Designing a minibinder against an Enterococcus bacterial Ig domain-containing protein

The binder covers a patch of strands and loops on a bacterial Ig domain-containing protein from Enterococcus, where aromatic and aliphatic side chains lie among charged ones. The starting design, 71 residues long, meets this surface with its second and third helices.

Target sequence: MIPDEYVFGSRHMFGSYTGDIKFARAYVNGVAQAIGGEFSLGRYDYYIGGAIKQKDDIVEIDGRDKNNEVIVPKQRIKVE

Starting design: MNVYEVALLFLEEVKEEFPDISPKIVDNYIEIVKIYANDPEEIRLNMKNFIDQFPDKLPEEYLEFDFDLYQ

Co-folded model of the target and the binder:
Amino acid sequence: MIPDEYVFGSRHMFGSYTGDIKFARAYVNGVAQAIGGEFSLGRYDYYIGGAIKQKDDIVEIDGRDKNNEVIVPKQRIKVE
Amino acid sequence: MNVYEVALLFLEEVKEEFPDISPKIVDNYIEIVKIYANDPEEIRLNMKNFIDQFPDKLPEEYLEFDFDLYQ
């Protein structure tokens, strides 16, 4: 799972993935966001909405299987 | 009704009445609600996230629906 860089102000986060990832959860300054994500054909789209308020917010995302179990440990996303 | 039952009814009604929202996306949120059947806070979080994603595709009565009113 390889997140794209996040452009500040965007309402979606994108990236590439391999394996049996079905869901993702973002964390903004350690605060868990909704479980979500559309995973298809090696690309994902996670709706973050307006949760990222500042360019220096710490943004992380994990990858989860169909049972909502974490299979890709959360990793930091570069905020541009 | 509890928030689990309300969320499922809300999502099924959206799926039937608003085809401009992809049924695949709605089904994904139904699946998430079922995973969190015993966690009302997670259900509320996900339903607010769903509504927030589609402000131009849902009528006001759906956009203003308050899931905090249900346990």

All structures and binding outcomes here are predicted by computation rather than measured. Each variant is made from, and compared with, the baseline, meaning the best design so far.

1. Binder Ile25, in helix 2, rests against target Glu38. Does I25F impair binding? Prediction: Yes, severely. The variant has no reliable modelled placement on the target, perhaps because the aromatic ring is too bulky for this spot.

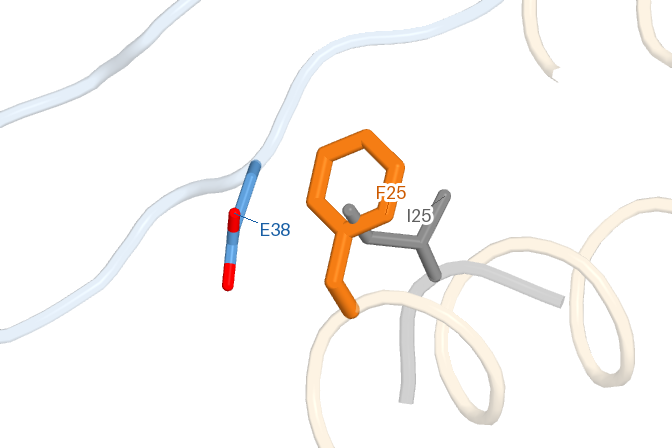
I25F beside target Glu38, with the old side chain gray, the new one orange and the target's residues blue. The close-ups each come from a single predicted structure, whose polar contacts are dashed; the text goes by what most predictions agree on, which may be fewer bonds.

2. Binder Gln53, in helix 3, lies against target Tyr47. Should Q53F be avoided? Prediction: Yes, expected binding drops sharply. No convincing complex forms, which suggests that offering Tyr47 an aromatic partner does not make up for losing a flexible, polar side chain.

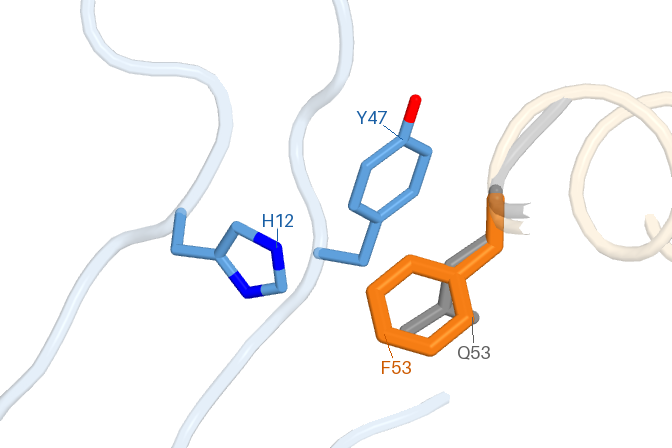
Q53F laid onto the earlier design's pose, near target His12 and Tyr47.

3. Does Q53R, at the same position against target Tyr47, sacrifice binding strength? Prediction: No, computed strength improves greatly. Arg53 keeps the Tyr47 contact and adds a salt bridge to target Glu38, while binder Glu31 now meets target Phe23. Arginine probably fits because its long chain can lie along the ring and carry a positive charge to the acid. This variant becomes the baseline.

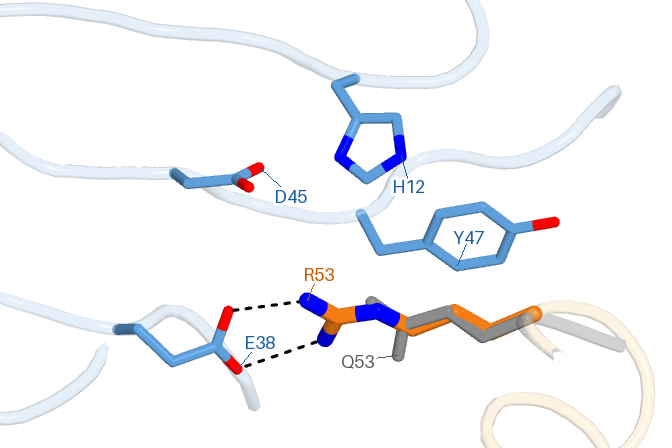
Q53R with target His12, Glu38, Asp45 and Tyr47.

4. Binder Arg53 now engages target Glu38 and Tyr47. What does R53Y do to affinity? Prediction: It lowers modelled affinity steeply. The binder finds no dependable position, plausibly because tyrosine is rigid and cannot form the salt bridge.

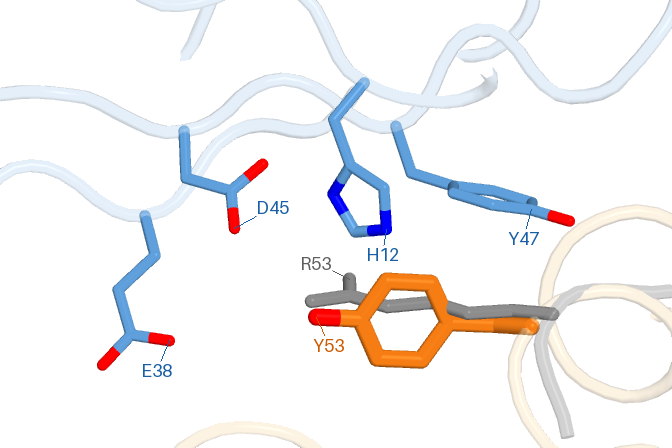
R53Y with target His12, Glu38, Asp45 and Tyr47.

5. Binder Glu31, in helix 2, touches target Phe23. Is binding gained or reduced with E31W? Prediction: Neither; it is about the same. Trp31 keeps that contact and hydrogen-bonds to the backbone of target Lys66. Phe23 gains contact with binder Asn28 but loses binder Ile35, so the changes may cancel. The baseline keeps Glu31.

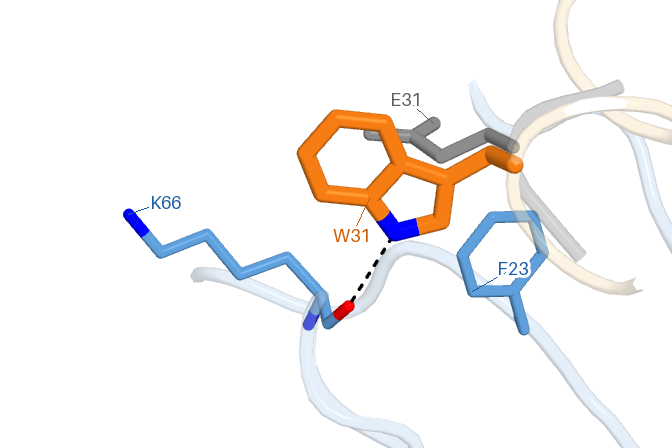
E31W with target Phe23 and Lys66.

6. Suppose R53V replaces the binder arginine that reaches target Glu38 and Tyr47. What happens to binding? Prediction: It probably weakens a great deal. No trustworthy arrangement emerges, and valine seems too short and nonpolar to do arginine's work.

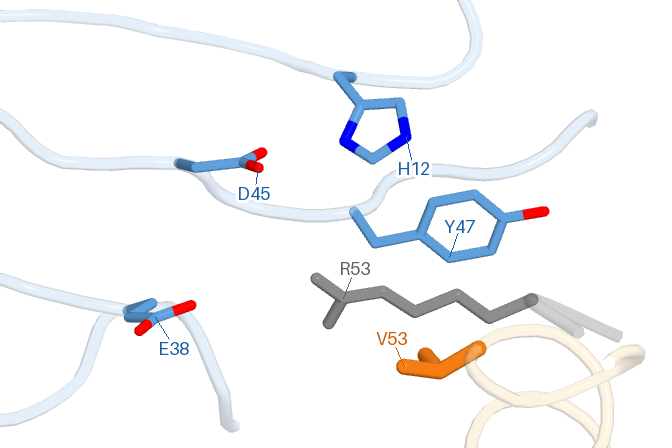
R53V with target His12, Glu38, Asp45 and Tyr47.

7. Binder Asn28, in helix 2, hydrogen-bonds to the backbone of target Gly37. Does N28F impair binding? Prediction: Yes, modelled binding is badly impaired. Phe28 spreads over target Phe23, Gly36, Gly37 and Glu38, but the hydrogen bond disappears. Binder Ile25, Ile32 and Asp52 also lose their packing against target Glu38, Phe23 and Tyr47, respectively. The ring may win its contacts by pushing the rest of the interface out of place.

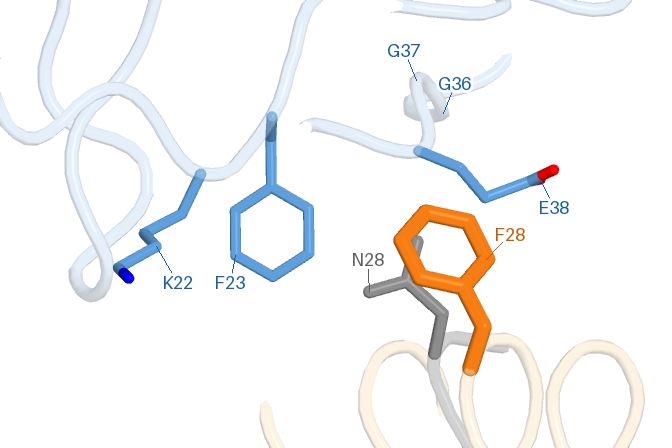
N28F with target Phe23, Gly36, Gly37 and Glu38.

8. Binder Asp52, in helix 3, forms a salt bridge with target Arg11. It also leans on target Tyr47 and hydrogen-bonds to it through side chain and backbone. Should D52Y be avoided? Prediction: Yes, expected binding drops. Only the backbone bond survives, so the likely cost is the loss of the carboxylate's interactions.

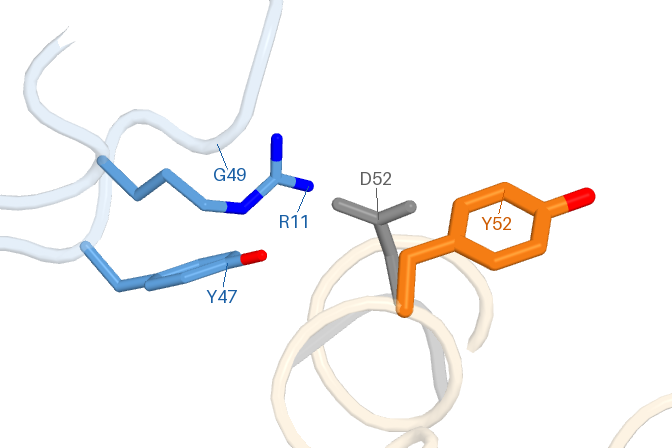
D52Y with target Arg11, Tyr47 and Gly49.

9. Does D52R, which reverses the charge of the aspartate holding target Arg11 and Tyr47, sacrifice binding strength? Prediction: Yes, computed strength falls a long way. Again only the backbone bond to Tyr47 remains. Repulsion from Arg11 could explain why arginine costs more than neutral tyrosine.

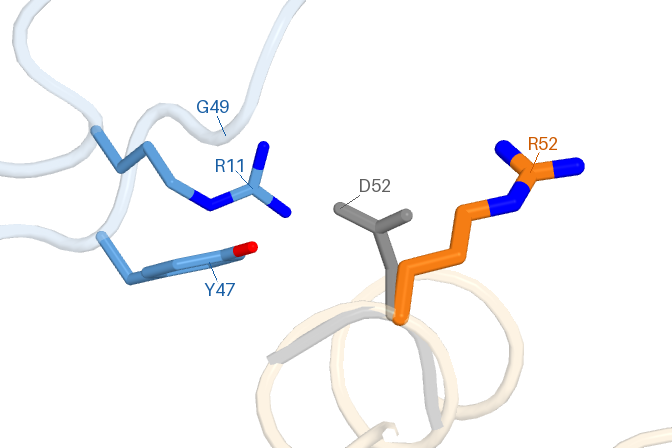
D52R with target Arg11, Tyr47 and Gly49.

10. Binder Arg53 pairs with target Glu38 and lies along target Tyr47. What does R53I do to affinity? Prediction: It lowers expected affinity greatly. The binder's placement becomes uncertain, as with valine, suggesting that a larger branched hydrocarbon still cannot substitute for reach and charge.

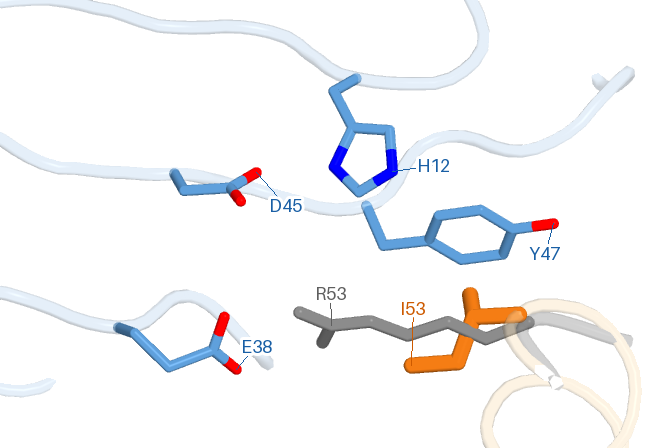
R53I laid onto the earlier design's pose, near target His12, Glu38, Asp45 and Tyr47.

11. Binder Leu45, in helix 3, sits against target Ala34. Is binding gained or reduced with L45E? Prediction: Much reduced. No reliable complex is modelled. Alanine's methyl group offers a charge no partner, so glutamate probably pays for shedding water and gets little back.

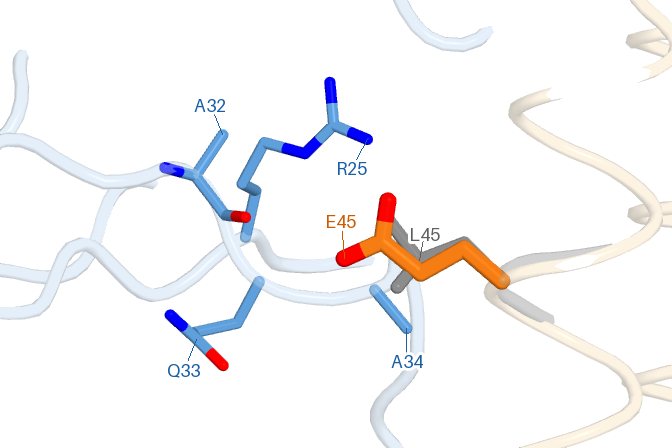
L45E laid onto the earlier design's pose, near target Arg25, Ala32, Gln33 and Ala34.

12. Binder Tyr36, in helix 2, contacts target Ile35 and hydrogen-bonds to target Asn68. Suppose Y36I is introduced. What happens to binding? Prediction: It likely improves. Ile36 only grazes Asn68, but binder Ile32 now reaches target Gly36, and binder Asn46 and Asn49 hydrogen-bond to the backbones of target Ile35 and Tyr47, respectively. The smaller side chain may let the helices settle more closely. This mutation joins Q53R in the baseline.

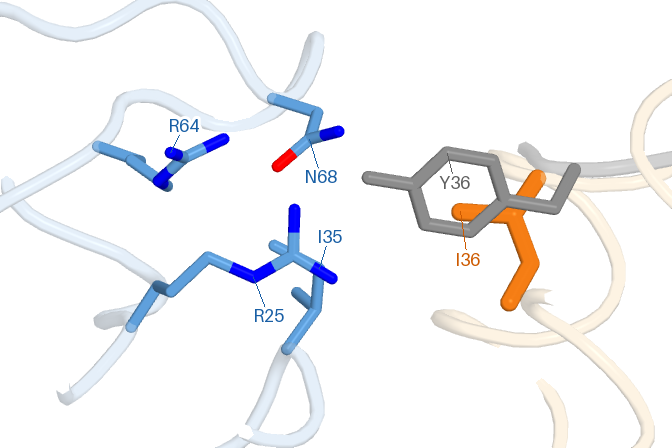
Y36I with target Arg25, Ile35, Arg64 and Asn68.

13. Binder Ile25 still rests on target Glu38. Does I25V impair binding? Prediction: No; modelled binding is essentially intact. Val25 keeps the contact, so this position appears to accept a slightly smaller aliphatic group, though not phenylalanine's ring. Ile25 stays in the baseline.

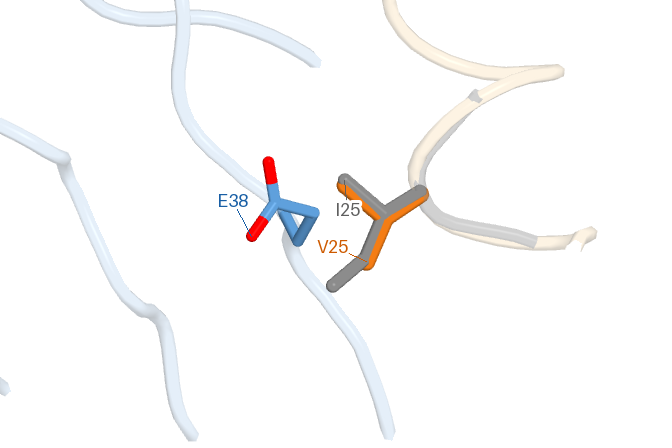
I25V with target Glu38.

14. In the current baseline, binder Arg53 forms salt bridges with target Glu38 and Asp45 while touching Tyr47. Should R53Y be avoided in this setting? Prediction: Yes, computed binding drops heavily. Tyr53 contacts target His12 and Tyr47, but binder Ile25 leaves Glu38 and binder Asn49 loses its bond to Tyr47. Aromatic packing seems a poor exchange for the salt bridges.

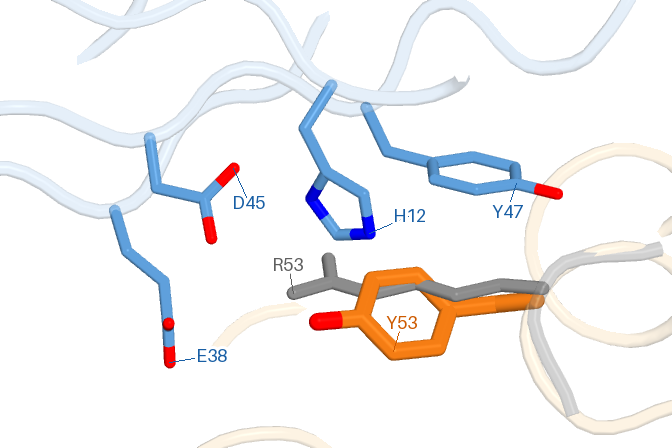
R53Y with target His12, Glu38, Asp45 and Tyr47.

15. Does R53E, placing an acid where the binder's arginine meets target Glu38, Asp45 and Tyr47, sacrifice binding strength? Prediction: Yes, expected strength is lower. Glu53 touches target His12 and Tyr47 but makes no salt bridge, the likely cause. Binder Ile25, Glu31 and Asn49 also lose packing. The contacts do not explain why reversing the charge costs less than tyrosine does.

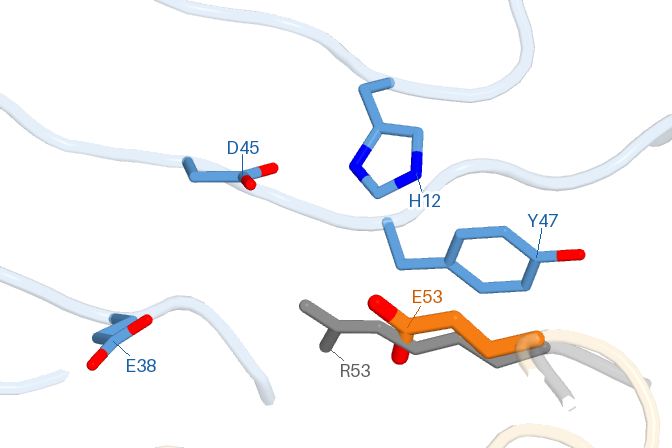
R53E with target His12, Glu38, Asp45 and Tyr47.

16. R53Q restores the binder's original glutamine in place of the arginine engaging target Glu38, Asp45 and Tyr47. What does it do to affinity? Prediction: It lowers modelled affinity. Gln53 still touches Tyr47, and binder Asn28 regains a hydrogen bond to Glu38, but this apparently cannot replace the salt bridges.

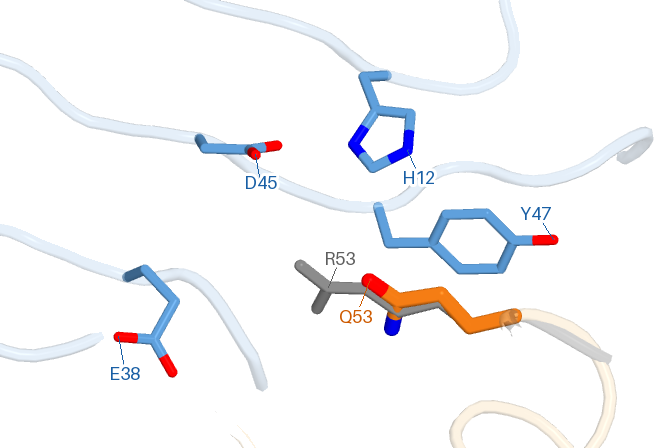
R53Q with target His12, Glu38, Asp45 and Tyr47.

The best design overall is Y36I/Q53R, which has a confidently modelled interface and is predicted to bind far better than the start.

Final sequence: MNVYEVALLFLEEVKEEFPDISPKIVDNYIEIVKIIANDPEEIRLNMKNFIDRFPDKLPEEYLEFDFDLYQ

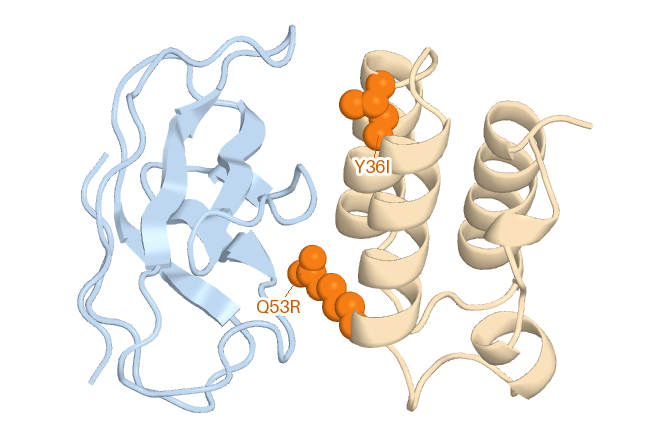
The whole final complex, with the target pale blue, the binder pale orange and the Y36I/Q53R side chains as orange spheres.

Against this target, the predictions favor complementary charges on binder helix 3: aspartate at 52 for target Arg11 and arginine at 53 for target Glu38 and Asp45, each also resting against target Tyr47. They favor nonpolar leucine at 45, over target Ala34. Binder Glu42 pairs with target Arg25, and binder Asn46 and Asn49 bond to the target's backbone, though no variant tests these positions.

On helix 2, the predictions favor isoleucine or valine at 25, a small polar asparagine at 28 for the backbone of target Gly37, and isoleucine over tyrosine at 36. Binder Ile32 and Ile35, also untested, cover target Phe23, while position 31 accepts either glutamate or tryptophan. The changes predicted to be worth avoiding are phenylalanine at 25 or 28, an acid at 45, and removing or reversing the charge at 52 or 53.